Researcher: The target is an ESAT-6-like protein from Microbacterium.

Target sequence: MGDGFTVETGALRADGALWEGWGDALAEGAASISDQFEYWAFSDQPGFENLRDEYFAAAADLRQKVQDGSRIMQAMGKRLEQIATIYENVEDENRLDIQGA

Starting binder: SEKEMAGKEISETPSALMSIIEEAIAIVFELIRKMREAIRKSTDSDEAKKAEKIIKTLLKILDFLEKLLDKLKEFFEELEKDD

Predicted complex (target, then binder):
Amino acid sequence: MGDGFTVETGALRADGALWEGWGDALAEGAASISDQFEYWAFSDQPGFENLRDEYFAAAADLRQKVQDGSRIMQAMGKRLEQIATIYENVEDENRLDIQGA
Amino acid sequence: SEKEMAGKEISETPSALMSIIEEAIAIVFELIRKMREAIRKSTDSDEAKKAEKIIKTLLKILDFLEKLLDKLKEFFEELEKDD
Repeated sequence: MGDGFTVETGALRADGALWEGWGDALAEGAASISDQFEYWAFSDQPGFENLRDEYFAAAADLRQKVQDGSRIMQAMGKRLEQIATIYENVEDENRLDIQGA
Repeated sequence: SEKEMAGKEISETPSALMSIIEEAIAIVFELIRKMREAIRKSTDSDEAKKAEKIIKTLLKILDFLEKLLDKLKEFFEELEKDD
């Protein structure tokens, strides 16, 4: 489909760095969830005892989701950089064909 | 070919990631709701104060996740316009 448009590989690389930064922020968030989880686990007061078990399960689930999201964001960043390299190689070959002909 | 590969990988990410972040938001929101309910039932002011501090932290996490979801939606909307 549509191969006649100009590709801005610099924008792809900038988006890649953004995705990796978001992934790093999520990974830091997962550590923060773990610290709060340990603090909450020690509360045995009436009205809170059932909440401790629910918090424990929810915090573990949240940490897993944040870790999965971090992995996906970092992978997207790597792929955008790879795509930018692919387009740069195609662009260089097209320029050489024009000049060398 | 290479453009097809690029489009395929970008299109495979959005729904899985948005679902993960939306589910994370739902977990945090439900925790805050349950903690506020426990505070209303509690007569122990020390435990209520501890729970309020945890709620403040959960609200910061919720704000972060909601802003991230907005950025993701904006990013994917721009991809649709450019495609």

Modeller: All the structures and outcomes here are predicted, not measured, and real binding may differ.

Researcher: What does E23Y/L68S do to the starting binder?

Modeller: It ranks worse, so the starting design stays. On the binder's first helix, Y23 trades a salt bridge with the target's K65 for a hydrogen bond to D61. On the second, L68 lies against the target's W22, L26 and M73, whereas the small, polar serine only grazes L26. Uncovering that hydrophobic patch is probably costly, though the two substitutions cannot be separated.

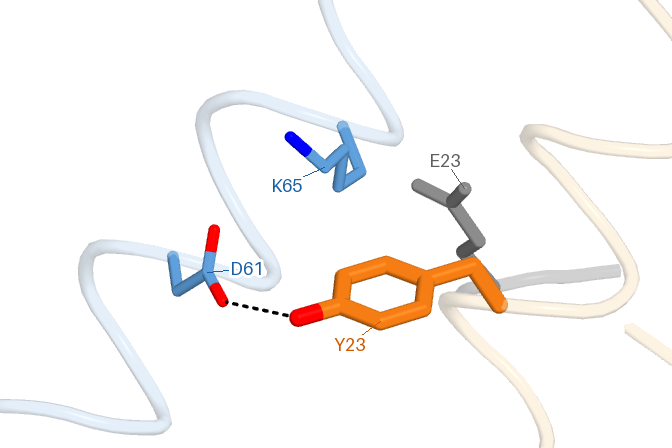
E23Y beside the target's D61 and K65, with the old side chain gray, the new one orange and target residues blue. In every panel, a dashed line is a polar contact in that particular model; some don't hold up in repeat predictions, and the text doesn't count them.

Researcher: And L17A/A51F?

Modeller: This mutant ranks better and becomes the best design so far. In the first helix, alanine keeps leucine's contact with the target's W19 but gives up G69, I72 and M73. The binder's P14 now reaches W19, and its I21 reaches L26 and M73. In the second helix, F51 offers the target's F48 an aromatic partner in place of alanine. Either substitution could be responsible.

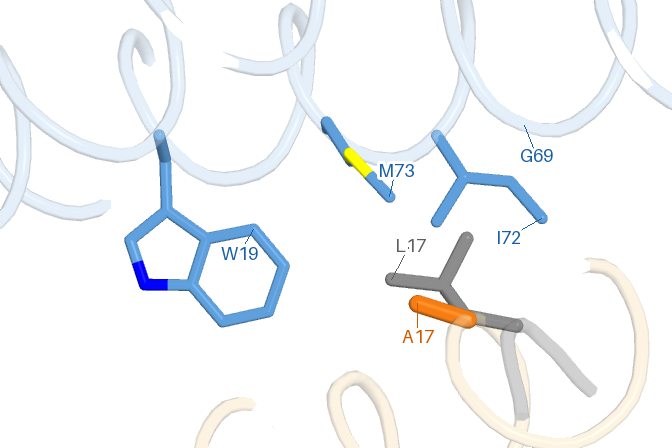
L17A with the target's W19, G69, I72 and M73.

Researcher: What about adding P14I/K34I/M35L/I54R?

Modeller: The result ranks higher, and all four substitutions carry forward. I14 touches the target's W19 as proline did, and should suit a helix better. I34 loses lysine's salt bridge to the target's E54 but still covers L51, E54 and Y55, while the binder's R33 takes up the charge pairing. L35 keeps the target's Y55 and releases W40. R54 leaves W40 too, lying along the target's F37 and hydrogen bonding to Y55 and the Y39 backbone. Arginine's long stem and polar tip plausibly suit this aromatic edge, but the credit belongs to the set.

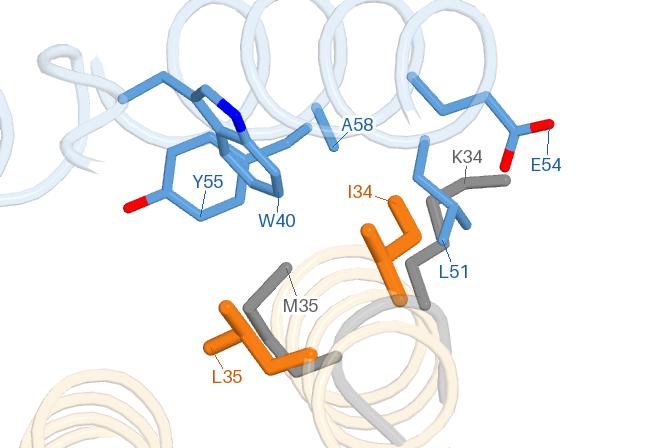
K34I/M35L with the target's W40, L51, E54, Y55 and A58.

Researcher: How does E9Y/A24W/R33S/L68I compare with that design?

Modeller: It ranks far lower. Y9 and S33 give up salt bridges to the target's R79 and E54, and I68 keeps W22 but loses L26 and M73. W24 spreads over the target's L26, L62, K65, V66 and G69, while the binder's I20 loses its partners. The bulky ring may be wedging the helices apart where alanine fits.

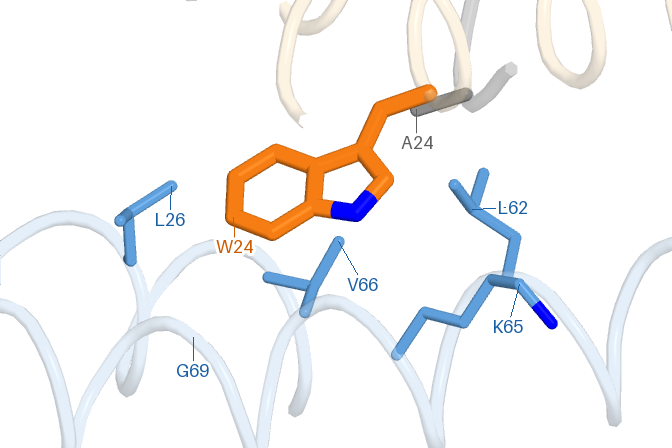
A24W among the target's L26, L62, K65, V66 and G69.

Researcher: What happens with L31F/R33H/K41Y/L58W?

Modeller: That one ranks far worse. F31 adds the target's F37 to leucine's contacts, and W58 moves from F37 to Y55 and L62. Two larger rings in the same region may crowd it, and the binder's R54 does lose its hydrogen bond to Y55. H33 also drops the salt bridge to the target's E54, and Y41 the hydrogen bond to the G47 backbone.

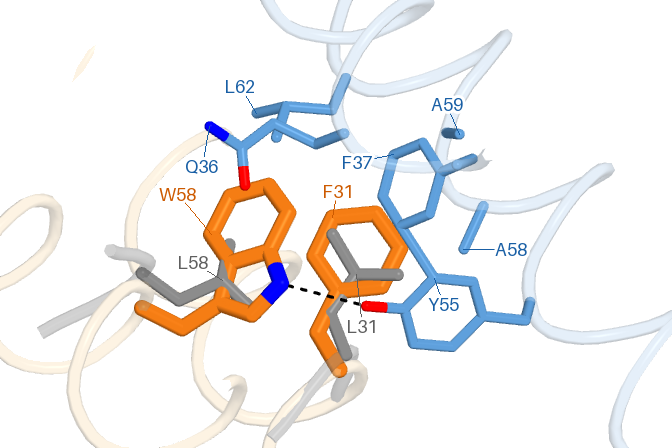
L31F/L58W with the target's Q36, F37, Y55, A58, A59 and L62.

Researcher: And A17L/K67F?

Modeller: The ranking is about the same, so the best design so far stays. The restored leucine meets the target's W19, G69, I72 and M73, and F67 finds W22. Meanwhile the binder's I20 loses D68 and I72, and its I21 loses M73. Contacts seem to be redistributed, with no sign that position 17 has to be small.

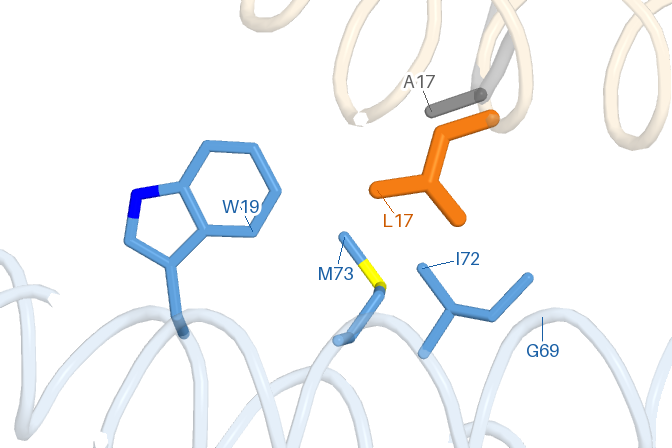
A17L with the target's W19, G69, I72 and M73.

Researcher: What does I61L/D82L change?

Modeller: Little, as it ranks about level. In the second helix, position 61 goes from brushing the target's F37 to brushing I33 and L62. Position 82, near the binder's end, has no lasting contact either way.

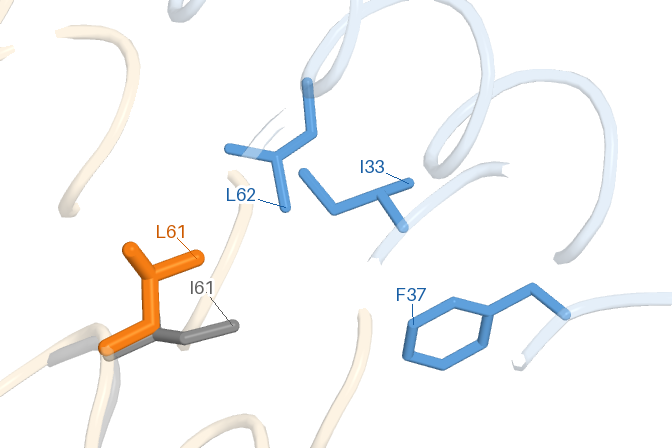
I61L near the target's I33, F37 and L62.

Researcher: How about A6G/E23D/R33Q/K41E?

Modeller: It holds roughly the same rank. G6 only skims the target's I83, and the shorter D23 preserves the salt bridge to K65. Q33 loses the bridge to the target's E54, and E41 keeps F48 but loses L51 and the G47 hydrogen bond. Those polar links look dispensable, so their loss alone is unlikely to explain the earlier drops.

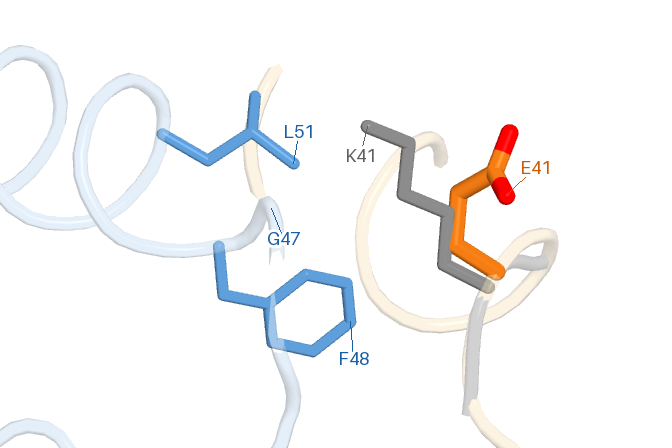
K41E with the target's G47, F48 and L51.

Researcher: And I10M/I20V?

Modeller: There is no clear change in rank. Flexible M10 extends from the target's M76 to L80, while the shorter V20 lets go of I72 but stays against K65 and D68. Both remain hydrophobic and of moderate size, which may be enough.

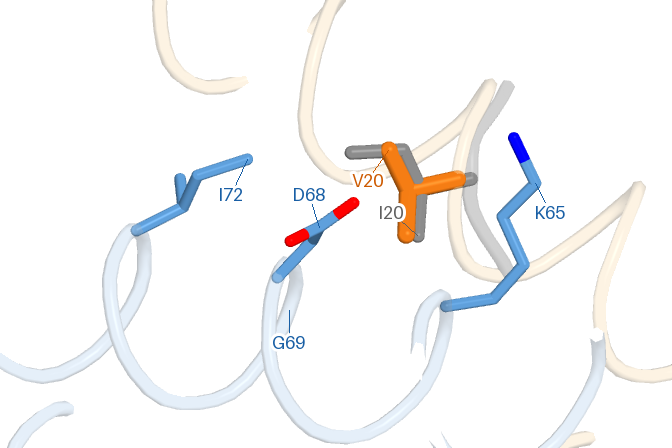
I20V with the target's K65, D68, G69 and I72.

Researcher: What comes of I20Y/K41Y/L58I/L72K?

Modeller: The mutant ranks lower. Y20 shifts from the target's K65 toward G69, Y41 loses the G47 hydrogen bond, and I58 no longer reaches F37. K72 gives up the target's W22 and brings a charge beside W19 and M73. That is a plausible penalty in a hydrophobic patch, though it is not isolated here.

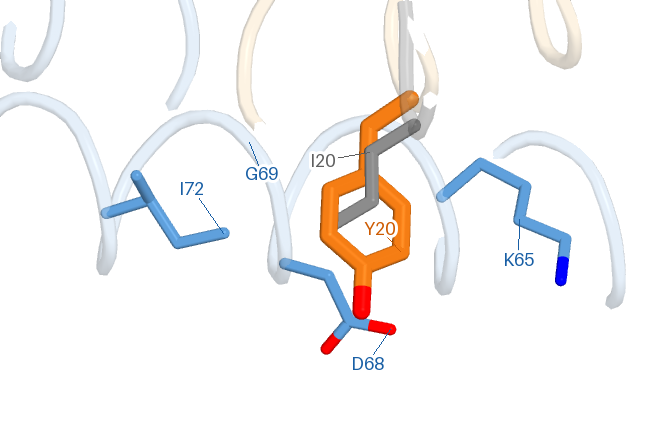
I20Y with the target's K65, D68, G69 and I72.

Researcher: And K41N/F64M/L72R/F75W?

Modeller: It ranks worse than the best design so far. N41 retains only the target's F48, while M64 keeps phenylalanine's partners, A25 and L26. R72, like lysine, loses the target's W22, and W75 leaves L18 and W22 while gaining L80. Weaker coverage of W22 may be part of the cost.

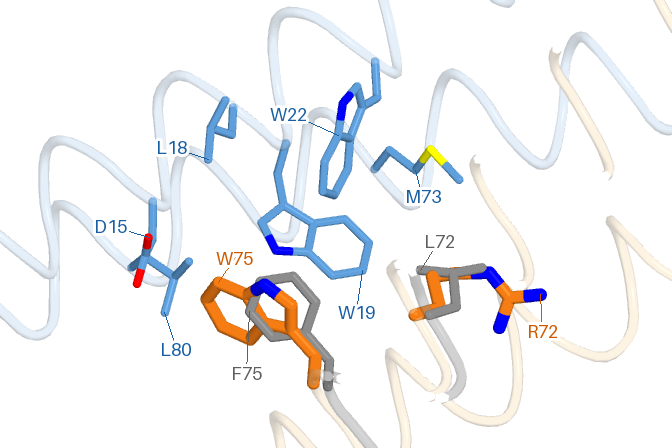
F75W/L72R with the target's D15, L18, W19, W22, M73 and L80.

Researcher: Where does I20D/L35M/A38Y/D82Q land?

Modeller: It ranks much lower. D20 replaces a hydrophobic contact with a negative charge close to the target's D68, where repulsion is likely. Y38 reaches the target's loop at F42, Q45 and F48, but the binder's R54 loses both hydrogen bonds, suggesting that the added bulk disturbs this region. M35 still meets the target's Y55, and Q82 stays out of contact.

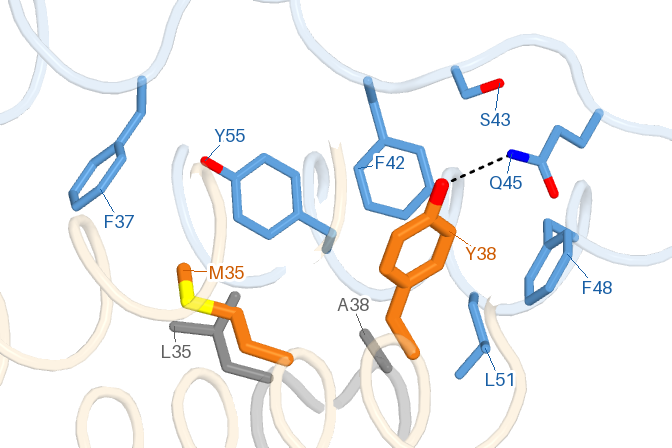
A38Y/L35M with the target's F37, F42, S43, Q45, F48, L51 and Y55.

Researcher: What about E37L/K41R?

Modeller: Its rank is essentially unchanged. Late in the first helix, L37 touches the target's L51 just as glutamate does. R41 keeps F48 but loses L51 and the G47 hydrogen bond, again suggesting that this bond is optional.

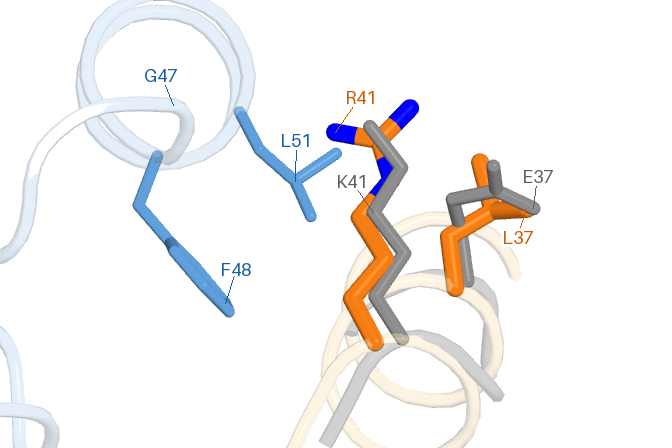
K41R/E37L with the target's G47, F48 and L51.

Researcher: And I10E/A48I/F51T/L58R?

Modeller: This ranks about the same. E10 comes close to the like charge of the target's D15, but gains a hydrogen bond to W19. I48 makes no lasting contact, and T51 keeps the target's F42 while losing W40. R58 stays against the target's F37 and hydrogen bonds to Q36 and Y55, as the binder's R54 loses its own bond to Y55. Gains and losses may cancel.

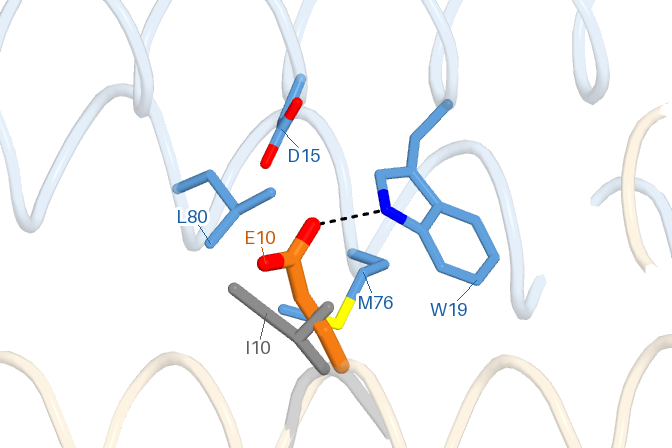
I10E with the target's D15, W19, M76 and L80, the old binder laid onto the new pose.

Researcher: How does E23Q/I27V/L31V/R54M fare?

Modeller: It ranks neither clearly higher nor lower. Q23 hydrogen bonds to the target's K65 in place of the salt bridge. V27 trades the target's A58 for K65, and V31 keeps Y55 and A58 but loses A59 and L62. M54 lacks arginine's hydrogen bonds yet lies against the target's F37, A41 and Y55, so a long, flexible side chain may suffice there.

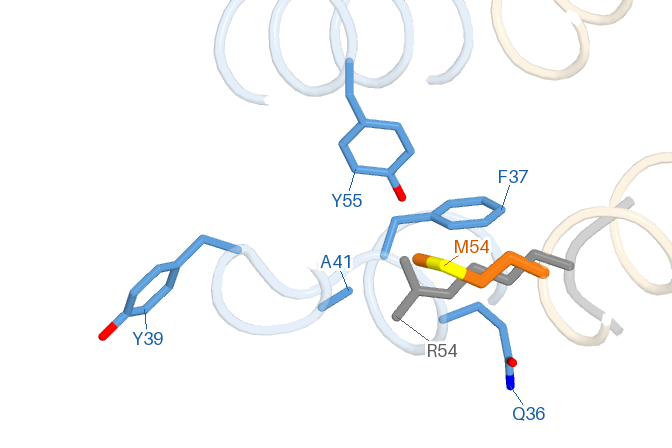
R54M with the target's Q36, F37, Y39, A41 and Y55.

Researcher: And E23S/A48Y?

Modeller: The rank hardly moves. S23 still touches the target's K65 without a salt bridge, and Y48 finds no lasting partner. Since that bridge seems expendable, L68S becomes the likelier cause of the E23Y/L68S result, although tyrosine's bulk could also matter.

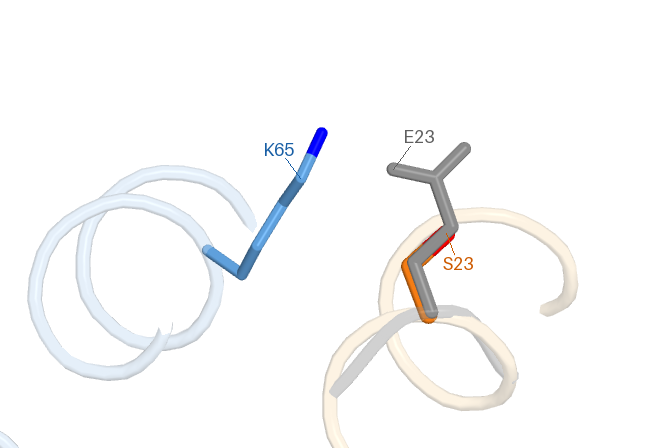
E23S beside the target's K65.

Researcher: What does T13W/I34R/F64L/L72W do?

Modeller: It ranks far worse. W13 adds the target's A75 to M76. R34 forms a salt bridge with the target's E54, but loses Y55, and the binder's R33 loses its own bridge. L64 drops the target's A25. W72 keeps all of leucine's partners, while the binder's I20 slips off D68 and I72. The tryptophans may be too large, but the contacts do not clearly account for so big a fall.

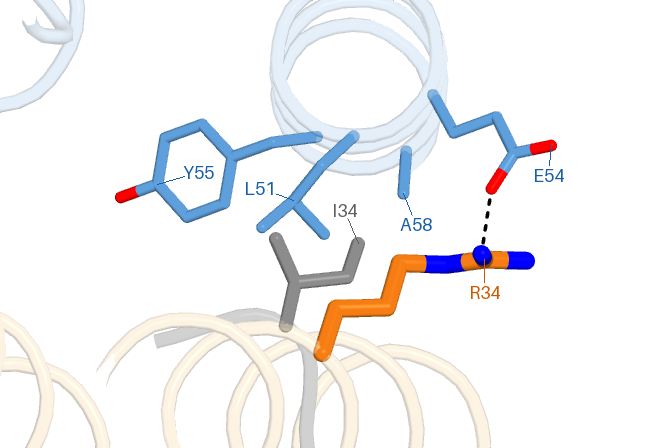
I34R with the target's L51, E54, Y55 and A58.

Researcher: And A17Y/I21K?

Modeller: The mutant ranks about even with the best design so far. K21 loses isoleucine's contact with the target's M73, and Y17 picks it up. The binder's I10 and T13 also reach the target's W19 as I14 leaves it, so neighbours appear able to cover for one another.

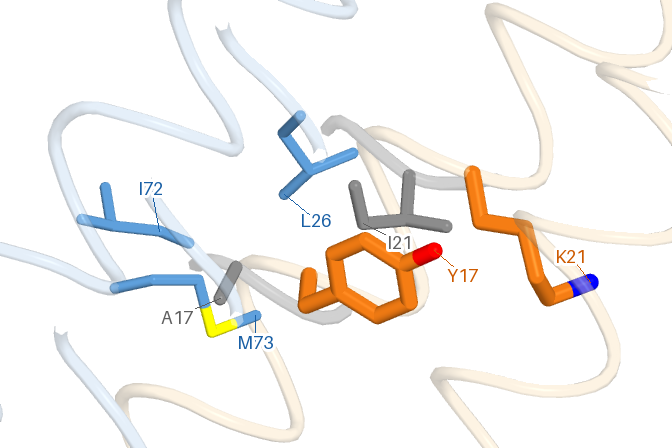
A17Y/I21K with the target's L26, I72 and M73.

Researcher: What about E30L/E47K/R54F/F64I?

Modeller: It ranks lower. L30 settles against the target's A58, and K47 exchanges F42 for a salt bridge with D44. F54 touches the target's Q36, F37 and Y55 without hydrogen bonding, a loss that is tolerated with methionine. I64 loses the target's A25 and L26 altogether. That gap, or the rigid ring at 54, may explain the decline.

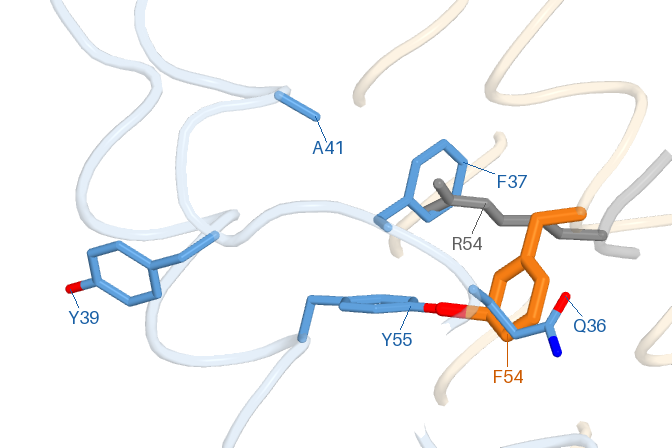
R54F with the target's Q36, F37, Y39, A41 and Y55.

Researcher: Which design is best overall?

Modeller: The one carrying P14I/L17A/K34I/M35L/A51F/I54R. It ranks far better than the start, and its interface is predicted with confidence.

Final binder: SEKEMAGKEISETISAAMSIIEEAIAIVFELIRILREAIRKSTDSDEAKKFEKRIKTLLKILDFLEKLLDKLKEFFEELEKDD

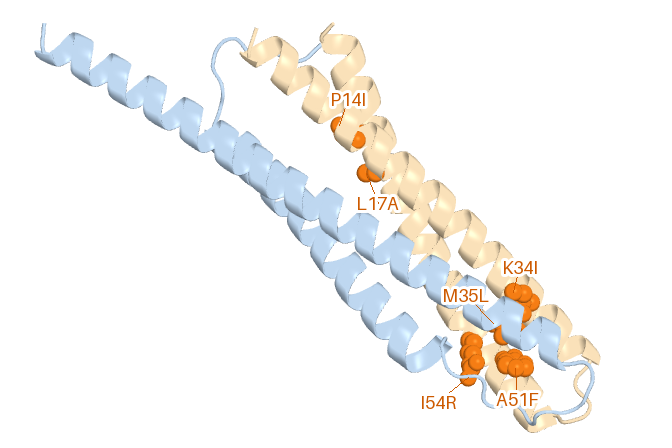
The final complex, with the target pale blue, the binder pale orange and side chains that differ from the start as orange spheres.

Researcher: What does this target want from a binder?

Modeller: The predictions favor hydrophobic coverage from both helices, with side chains of the right size. Because substitutions come in groups, each preference is an inference.

The binder's F64, L68, L72 and F75 cover the target's W19, W22, L26 and M73. Every mutant altering any of them ranks lower, so phenylalanine is favored at 64 and 75, and leucine at 68 and 72. Along the first helix, medium or small aliphatic residues suit positions 20, 27 and 31, against the target's stretch from Y55 to I72. I34 and L35 continue that surface at Y55, and I14 meets W19. Near the target's F37 and Y55, position 54 appears to want a long, flexible residue such as arginine or methionine.

Positions 10 and 17 accept varied side chains, and the polar links from 23, 33 and 41 look optional. The predictions argue against a negative charge at 20, a positive one at 72, a small polar residue at 68, and large rings at 24, 31, 38, 58 or 72, even when those rings add contacts.